# Side-chain chemistry at an antibody interface with 8-oxo-dGTP diphosphatase

How does an antibody fit a surface that mixes positive charges, negative charges, nonpolar side chains and exposed backbone? That is the problem posed by this site on 8-oxo-dGTP diphosphatase from Candidatus Nanohaloarchaea. Polar groups give up water when they are covered, so they need suitable partners at the right distance.

Target sequence, possibly one domain of the protein: MEYKGEVALGIIRNQGKYLIMIRSNSNSSSGKWAFLGGKIKDQETPNEAVKREIKEETNLDAEILGSGESYQDKGELGSWKMHPFLLKAKSRNVRMNQEHDRHRWIHLDELSELDTLGDTKAPQKMDLI

Starting antibody Fv: VH: QVQLQESGPGLVKPSETLSLTCTVSGFSLKLAFIHWVRQAPGKGLEWLGVINTFGTTWYNTPFTSRLTISVDTSKNQFSLKLSSVTAADTAVYYCARARANALLHWGQGTLVTVSS VL: EIVLTQSPDFQSVTPKEKVTITCRASQSIDDILHWYQQKPDQSPKLLIKHASKLESGIPSRFSGSGSGTDFTLTINSLEAEDAATYYCQQSYDDIGTFGQGTKLEIK

Backbone model:
């Protein structure tokens, strides 16, 4: 299996709900809801990547509660190796950077009702739903 | 099919440690949340605590000094230990698997009696 | 600490009637409240999650409503098999506190 890269993906929980975000209109994935995530950099562990991405994209303080097994996700330009994490945020006070337009705090079983990027594999792969 | 089964001794002497095992099957243990709930005879449900597959625990406040919940994923087992028991700890003990924060799958429960 | 108080503790009910049970939280818990049914000598059974979402396989005569501090479980057109004890539970603060229970019996 060839991968274009590796992504750390954050399933962020606060007080019984989970953060989901919409990417900016300036890219091919715009307008779809997705969990927070980003490319793992050279010399960076998946744990380091997910904490960096959370801070950069939301400014939330969050604690890693656990991680799931990596899995393949197919994007528009190829396959990615996904490293999913479950995190607990200290607050719901998101301050988004320029990569995202909107955010919501949802129950995970609402995912089937949303227009999401790719699929909802991360919660299922982590047996959250 | 999802199954949870509690096991352990039915009788425990006062001041000793109550030990129970929840053996699970039919679902992934990659990141599972297993809750422990008890019910004294004729009384309501009392939440004790929860553990995830990685050993992270949350305990109900009255039990924080006496309760230990643990996991052994190689054996598909979750364990509960309650120290310094009294007659007030006599109850049916349940383990339950959470889905979307709600307790969807329950074991059948096991009665533990604390008596001399 | 979050306390859930149910009302009533006990209710004697007639089949085909509408039954309501309330659960009040000591502080706002958003909609993070679940309802369970327990029949004698059985494990609890999930009915409603997130205040109002009916669990798969549960009859549509059961419904839930509320948010914040006040929640209601409703049984429209009660059936004899609905005689049981009903519990609310919150999971807002990662501690799964239960209400004291409401017992329904058939007249």
């Amino acid at each position: 299996m060839e991968y274009k890269g590796e992504v750390a993906l954050g399933i962020i929980r606060n007080q019984g709900k989970y953060l989901i975000m919409i990417r900016s209109n300036s890219n091919s994935s715009s307008g779809k809801w997705a969990f927070l995530g980003g490319k793992i950099k050279d010399q960076e562990t998946p744990n380091e990547a997910v904490k960096r991405e959370i801070k950069e994209e939301t400014n939330l303080d969050a604690e890693i509660l656990g991680s799931g097994e990596s899995y393949q996700d197919k994007g528009e330009l190829g396959s990615w190796k996904m490293h999913p994490f479950l995190l607990k945020a200290k607050s719901r006070n998101v301050r988004m950077n320029q990569e995202h337009d909107r955010h919501r705090w949802i129950h995970l079983d609402e995912l089937s009702e949303l227009d999401t990027l790719g699929d909802t594999k991360a919660p299922q792969k982590m047996d959250l739903i | 099919q999802v199954q949870l089964q509690e096991s352990g001794p039915g009788l425990v002497k006062p001041s000793e440690t109550l030990s129970l095992t929840c053996t699970v099957s039919g679902f992934s243990l990659k990141l599972a949340f297993i809750h422990w709930v008890r019910q004294a005879p004729g009384k309501g449900l009392e939440w004790l605590g929860v553990i995830n597959t990685f050993g992270t625990t949350w305990y109900n406040t009255p039990f924080t000094s006496r309760l230990t919940i643990s996991v052994d994923t190689s054996k598909n087992q979750f364990s509960l230990k309650l120290s310094s028991v009294t007659a007030a700890d006599t109850a049916v003990y349940y383990c339950a698997r959470a889905r979307a924060n709600a307790l969807l799958h329950w074991g059948q429960g096991t009665l533990v009696t604390v008596s001399s | 600490e979050i306390v859930l108080t149910q009302s009533p503790d006990f209710q004697s009910v007639t089949p085909k009637e509408k039954v309501t049970i309330t659960c009040r939280a000591s502080q706002s818990i958003d909609d993070i409240l679940h309802w369970y049914q327990q029949k004698p000598d059985q494990s609890p059974k999930l009915l409603i999650k997130h205040a109002s979402k009916l669990e798969s396989g549960i009859p549509s005569r059961f419904s839930g409503s509320g948010s914040g501090t006040d929640f209601t479980l409703t049984i429209n057109s009660l059936e004899a098999e609905d005689a049981a004890t009903y519990y609310c539970q919150q999971s807002y603060d990662d501690i799964g506190t239960f209400g004291q229970g409401t017992k329904l019996e058939i007249k």

All structures and outcomes here are computed from models of the interface, not measured. Antibody residues carry the label VH or VL, and numbering is sequential along each chain. Each step is compared with the baseline, the best design so far.

## VH Arg97 to Lys and VL Ile32 to His

VH Arg97 forms a salt bridge with target Asp127, and VL Ile32 rests against target Gly16 and Lys17. What happens with lysine and histidine in their places?

Result: Predicted affinity is much lower, and the baseline stays. The variant has no reliable pose, and neither substitution can be singled out.

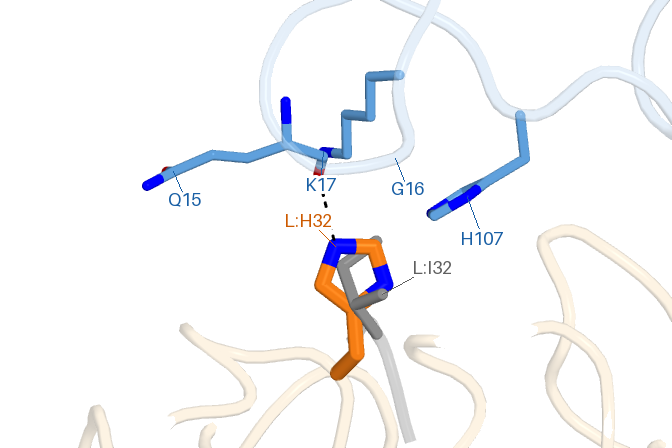
VL Ile32 to His near target Gly16 and Lys17, with the old side chain gray, the new one orange and target residues blue. Only one of the repeated predictions is pictured each time, with dashes for its possible hydrogen bonds; the text goes by what most predictions agree on, which may be fewer bonds.

## VH Asn101 to Ser

VH Asn101 hydrogen-bonds to target Arg13 and the backbone of target Gly16. Can serine do the same job?

Result: Predicted affinity is lower, so asparagine remains. The new contacts are uncertain, but serine may be too short to reach both partners.

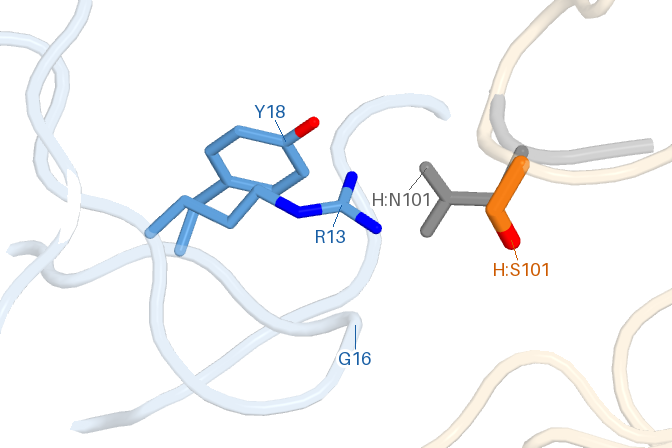
VH Asn101 to Ser near target Arg13, Gly16 and Tyr18.

## VL Lys49 to Asn

The framework residue VL Lys49 makes a salt bridge with target Asp109. How does a neutral asparagine fare?

Result: Lysine stays, because the variant has lower predicted affinity. No dependable pose emerges, though removing a positive charge near an acid is a plausible cost.

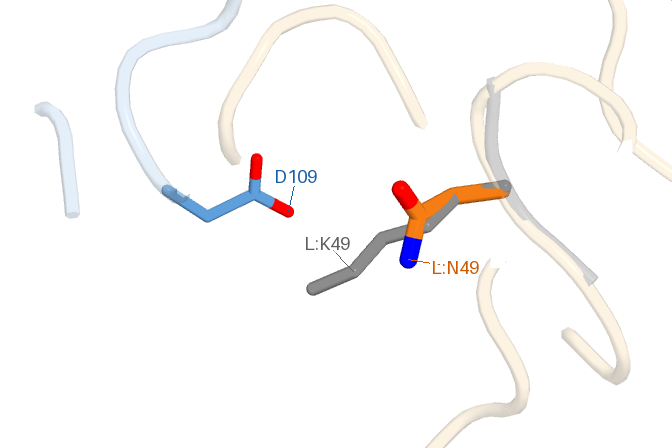
VL Lys49 to Asn, laid onto the earlier design's pose, beside target Asp109.

## VL Asp31 to Gln

VL Asp31 forms a salt bridge with target Lys17 and both packs against and hydrogen-bonds to target His107. What does glutamine do here?

Result: It lowers predicted affinity and is dropped. Its placement is unresolved, but a neutral amide cannot form the salt bridge, which probably matters.

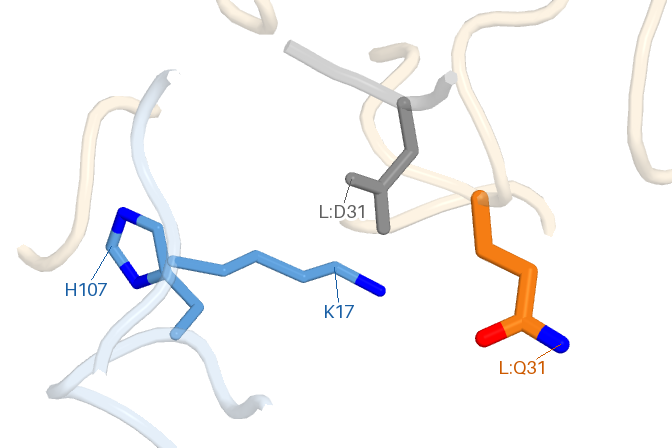
VL Asp31 to Gln near target Lys17 and His107.

## VH Lys30 to Arg

VH Lys30 lies against target Glu69 and forms a salt bridge with it. Does arginine, another positive residue, change the picture?

Result: Predicted affinity is about the same, and the baseline keeps lysine. Arginine touches target Glu69 without the salt bridge, suggesting that this pairing contributes little.

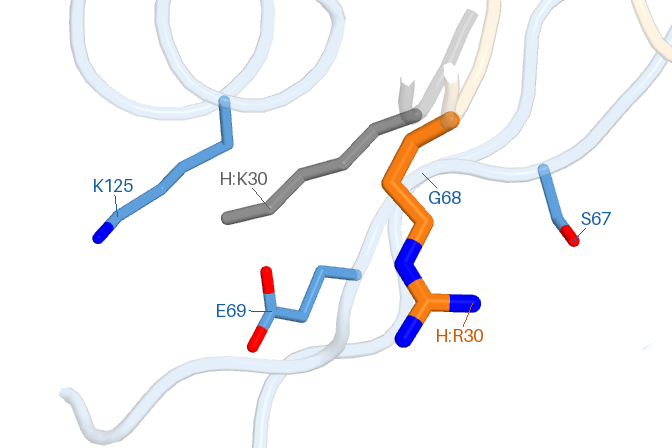
VH Lys30 to Arg near target Gly68, Glu69 and Lys125.

## VL Tyr92 to Met

VL Tyr92 meets target Gln15 through packing and a hydrogen bond. How does flexible methionine compare?

Result: Predicted affinity falls, so tyrosine is retained. The model cannot place the variant with confidence, but losing the ring and its hydroxyl is a likely cause.

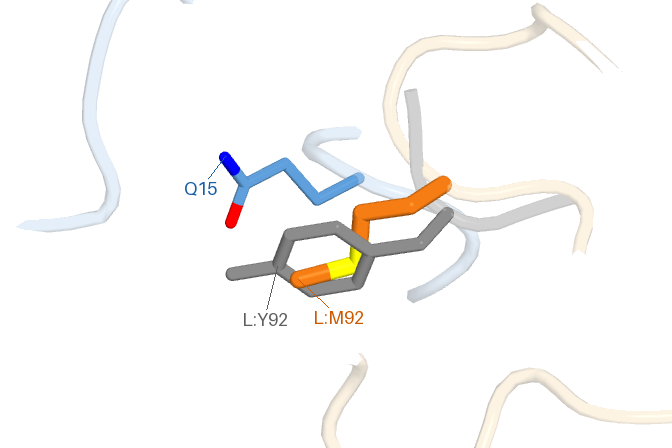
VL Tyr92 to Met beside target Gln15.

## VH Phe33 to Leu

VH Phe33 makes a nonpolar contact with target Leu86. Does leucine serve equally well?

Result: Leucine gives lower predicted affinity and is set aside. The pose is uncertain, though a smaller side chain may cover this patch less fully.

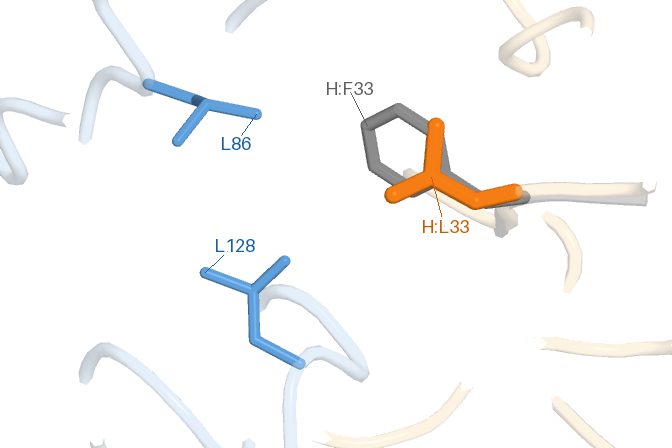
VH Phe33 to Leu near target Leu86 and Leu128.

## VH Thr56 to Val and VL Asp31 to Ser

VH Thr56 only grazes target Leu65, whereas VL Asp31 engages target Lys17 and His107. What follows from valine and serine together?

Result: Predicted affinity is far lower, and neither is kept. There is no trustworthy pose. Loss of the VL Asp31 charge would fit the glutamine result, but valine may also contribute.

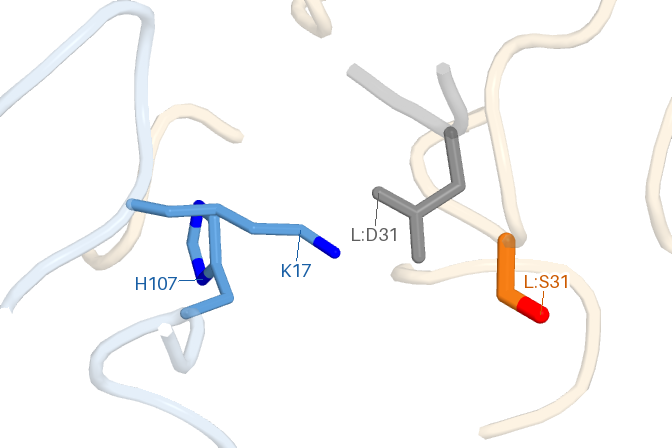
VL Asp31 to Ser near target Lys17 and His107.

## VH Ala100 to Asn and VL Asp30 to Glu

VH Ala100 shares a backbone-to-backbone hydrogen bond with target Leu128, and VL Asp30 forms salt bridges with target Lys17 and Arg92. What happens when both side chains grow?

Result: Predicted affinity is higher, and the pair enters the baseline. VL Glu30 keeps both salt bridges, VH Asn100 only brushes target Leu128, and VL Lys49 loses its bridge to target Asp109. These contacts do not explain the gain.

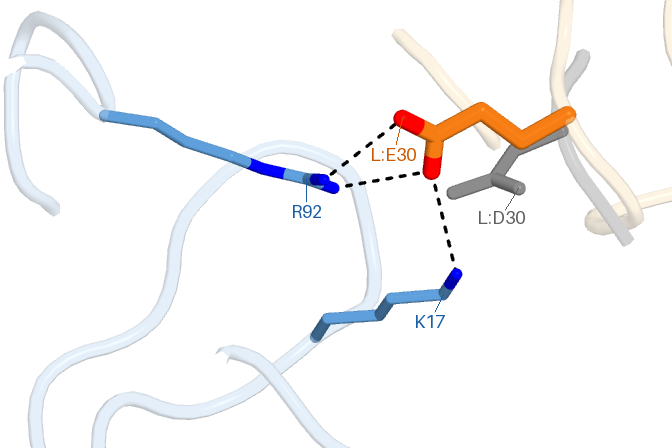
VL Asp30 to Glu near target Lys17 and Arg92.

## VH Lys30 to Asn

In this baseline, VH Lys30 still pairs with target Glu69. What if asparagine removes the charge?

Result: Predicted affinity hardly moves, so the baseline stands. Asparagine hydrogen-bonds to the backbone of target Lys125, while VH Asn101 loses its packing against target Gly16. The changes may roughly cancel.

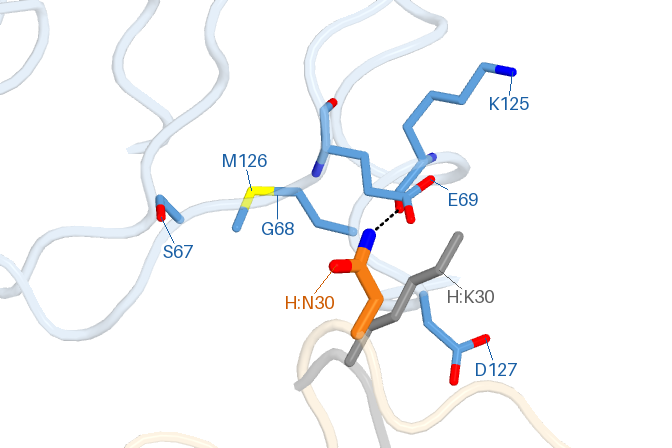
VH Lys30 to Asn near target Glu69 and Lys125.

## VL Tyr92 to Leu

VL Tyr92 still touches and hydrogen-bonds to target Gln15. Does branched leucine suit this spot?

Result: The variant has lower predicted affinity and is not kept. Leucine preserves the packing but not the hydrogen bond, and VH Asn52 loses its bond to the backbone of target Leu65. Together with methionine, this suggests that the tyrosine hydroxyl is useful.

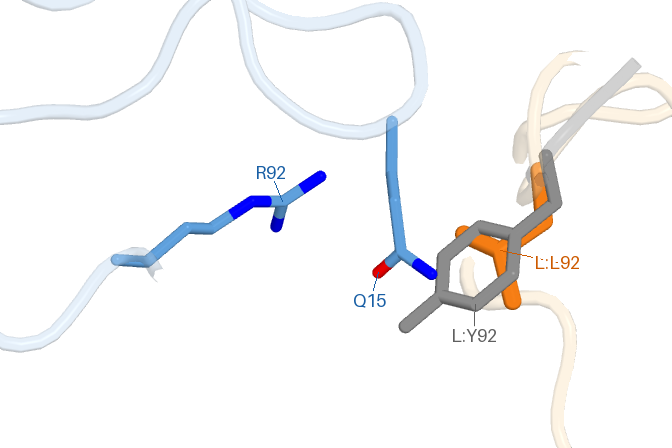
VL Tyr92 to Leu near target Gln15 and Arg92.

## VL Ile32 to Phe and VL Tyr92 to Leu

VL Ile32 covers target Gly16 and Lys17, next to the contact between VL Tyr92 and target Gln15. How does phenylalanine combine with the leucine substitution?

Result: Predicted affinity drops sharply, leaving the baseline unchanged. The loss exceeds that from leucine alone, so phenylalanine may crowd the target loop, though no reliable pose confirms this.

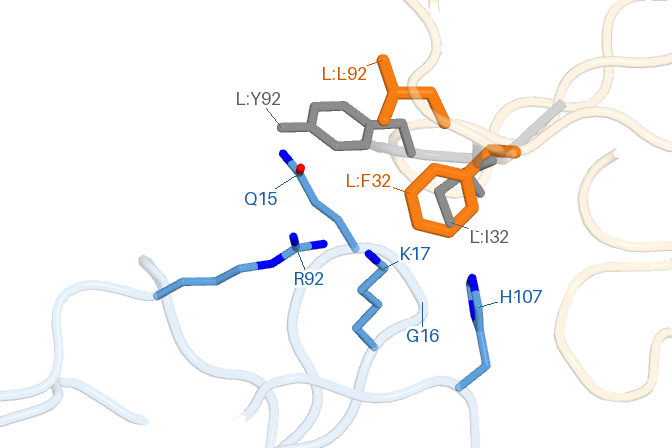
VL Ile32 to Phe and VL Tyr92 to Leu near target Gln15, Gly16 and Lys17.

## VL Glu30 to Trp and VL His50 to Thr

VL Glu30 bridges target Lys17 and Arg92, while VL His50 leans on target His107. What do tryptophan and threonine bring?

Result: They give much lower predicted affinity, and both are discarded. The geometry is unresolved. Trading an acid for a bulky neutral ring probably hurts, but its effect cannot be separated from threonine's.

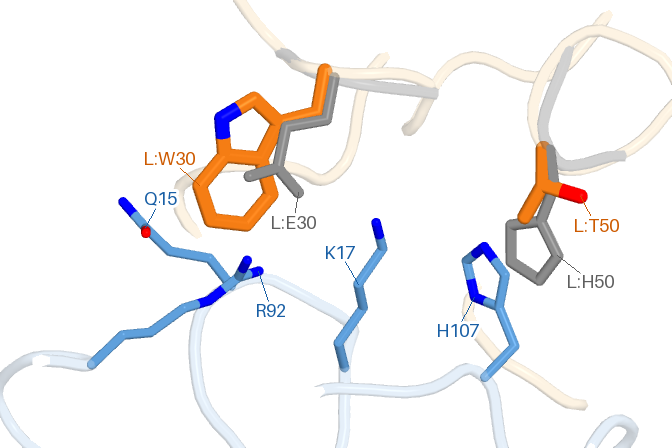
VL Glu30 to Trp and VL His50 to Thr, laid onto the earlier design's pose, near target Lys17, Arg92 and His107.

## VL Ile32 to Asn

VL Ile32 offers a nonpolar surface to target Gly16 and Lys17. How does polar asparagine compare?

Result: Predicted affinity is lower, and isoleucine stays. Asparagine trades the packing for a hydrogen bond to the backbone of target Gln15. Elsewhere, the VH Ser28 backbone gains a bond to target Asp127, and VH Asn101 stops packing against target Gly16. The new bonds apparently do not repay the lost fit.

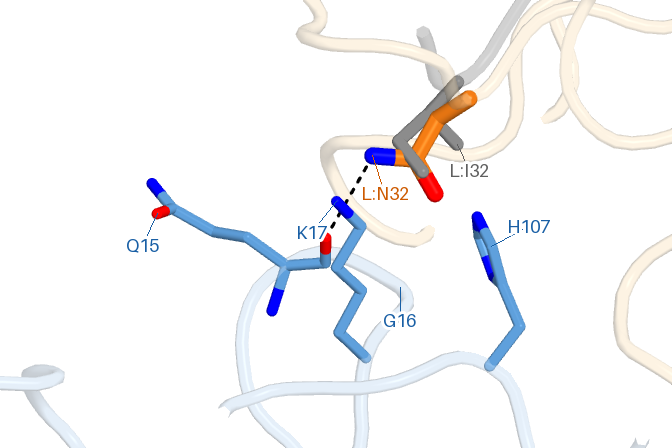
VL Ile32 to Asn near target Gln15, Gly16 and Lys17.

## VH Asn101 to Gln and VL Asp31 to Thr

VH Asn101 bonds to target Arg13 and Gly16, and VL Asp31 to target Lys17 and His107. What happens with a longer amide at the first position and a hydroxyl at the second?

Result: The baseline holds, as predicted affinity is far lower. Contacts cannot be assigned reliably. Removing the VL Asp31 charge is again a suspect, although glutamine may add to the loss.

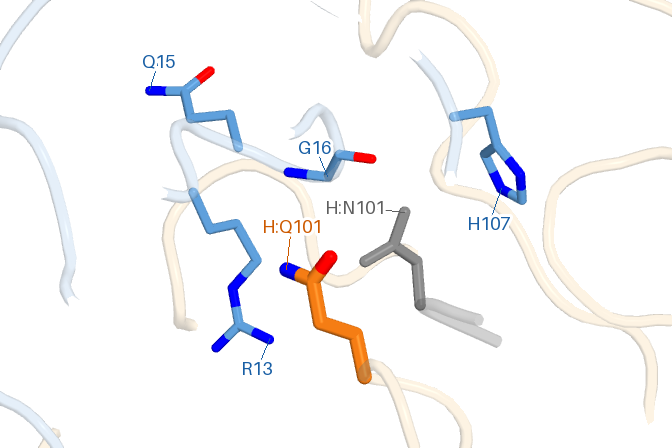
VH Asn101 to Gln near target Arg13, Gln15 and Gly16.

## VH Lys30 to Thr

VH Lys30 retains its salt bridge with target Glu69. How does short, branched threonine fare?

Result: Predicted affinity rises, and threonine joins the baseline. It makes only glancing contact with target Ser67, Gly68, Glu69 and Lys125. The salt bridge again looks dispensable, but these light contacts leave the improvement unexplained.

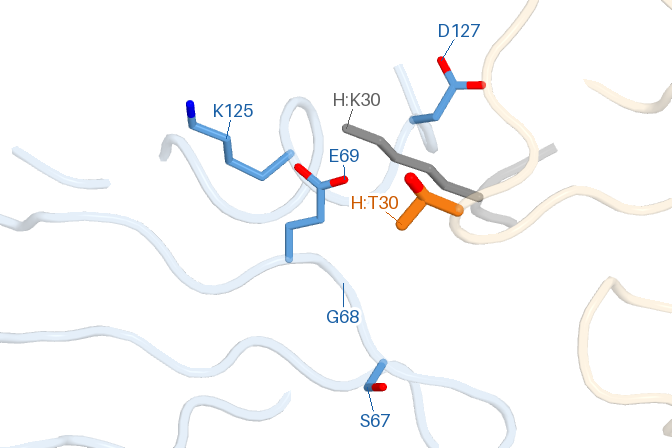
VH Lys30 to Thr near target Ser67, Gly68, Glu69 and Lys125.

## VH Arg99 to Lys and VH Asn101 to Asp

VH Arg99 packs against target Asp127 and Ile129, bonds to both backbones and forms a salt bridge with the aspartate. VH Asn101 bonds to target Arg13 and Gly16. What do lysine and aspartate do together?

Result: Predicted affinity is higher, and both are carried forward. VH Lys99 keeps those contacts except the backbone bond to target Asp127. VH Asp101 gives up target Gly16, forms a salt bridge with target Arg13, and touches and hydrogen-bonds to target Tyr18. Between them, VH Asn100 gains hydrogen bonds to target Asp109 and the Leu128 backbone, plus packing against target Ile129. Better charge pairing and a resettled loop may explain the gain, which cannot be credited to either substitution alone.

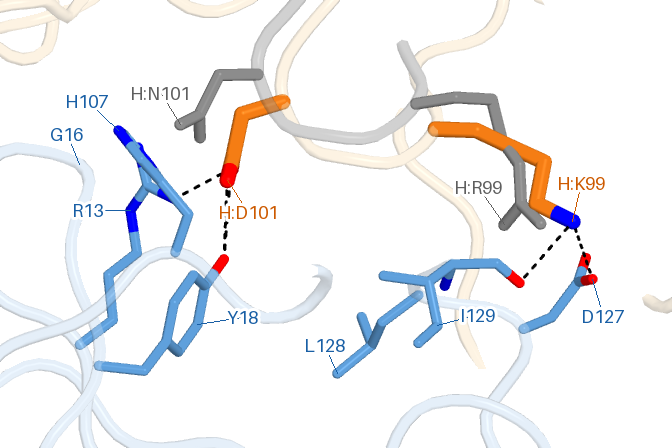
VH Arg99 to Lys and VH Asn101 to Asp near target Arg13, Tyr18, Asp127 and Ile129.

## The final design

The best design combines VH Lys30 to Thr, VH Arg99 to Lys, VH Ala100 to Asn, VH Asn101 to Asp and VL Asp30 to Glu. Its interface is modelled with confidence, and its predicted affinity is much higher than the starting design's.

Final sequences: VH: QVQLQESGPGLVKPSETLSLTCTVSGFSLTLAFIHWVRQAPGKGLEWLGVINTFGTTWYNTPFTSRLTISVDTSKNQFSLKLSSVTAADTAVYYCARAKNDALLHWGQGTLVTVSS VL: EIVLTQSPDFQSVTPKEKVTITCRASQSIEDILHWYQQKPDQSPKLLIKHASKLESGIPSRFSGSGSGTDFTLTINSLEAEDAATYYCQQSYDDIGTFGQGTKLEIK

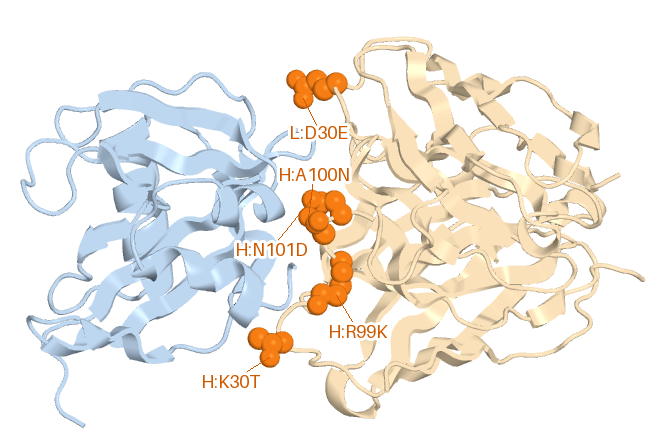
The final complex, with the target pale blue, the antibody pale orange and side chains that differ from the start as orange spheres.

## What this target wants from a binder

The predictions favor acids facing the target's basic residues: VL Glu30 and VL Asp31 at target Lys17, with the glutamate also reaching target Arg92, and VH Asp101 at target Arg13. Positive VH Arg97 and VH Lys99 meet target Asp127, while VH Asn100 adds hydrogen bonds. Except for VL Asp31, the evidence for these choices comes from paired substitutions.

For packing, they favor aromatic VH Phe33 on target Leu86, aliphatic VL Ile32 on target Gly16 and Lys17, and hydrogen-bonding VL Tyr92 on target Gln15. VH position 30 needs no charge, and threonine does best among the residues tried. Other modelled contacts, including VH Trp58 on target Leu65 and VL Asp94 with target Lys88, remain untested.

The predictions disfavor neutralizing VL Asp31, shrinking VH Phe33, placing serine at VH position 101, putting polar or aromatic residues at VL position 32, and replacing VL Tyr92 with a purely nonpolar side chain. They also prefer lysine to asparagine at VL position 49, even though its salt bridge is absent from the final model.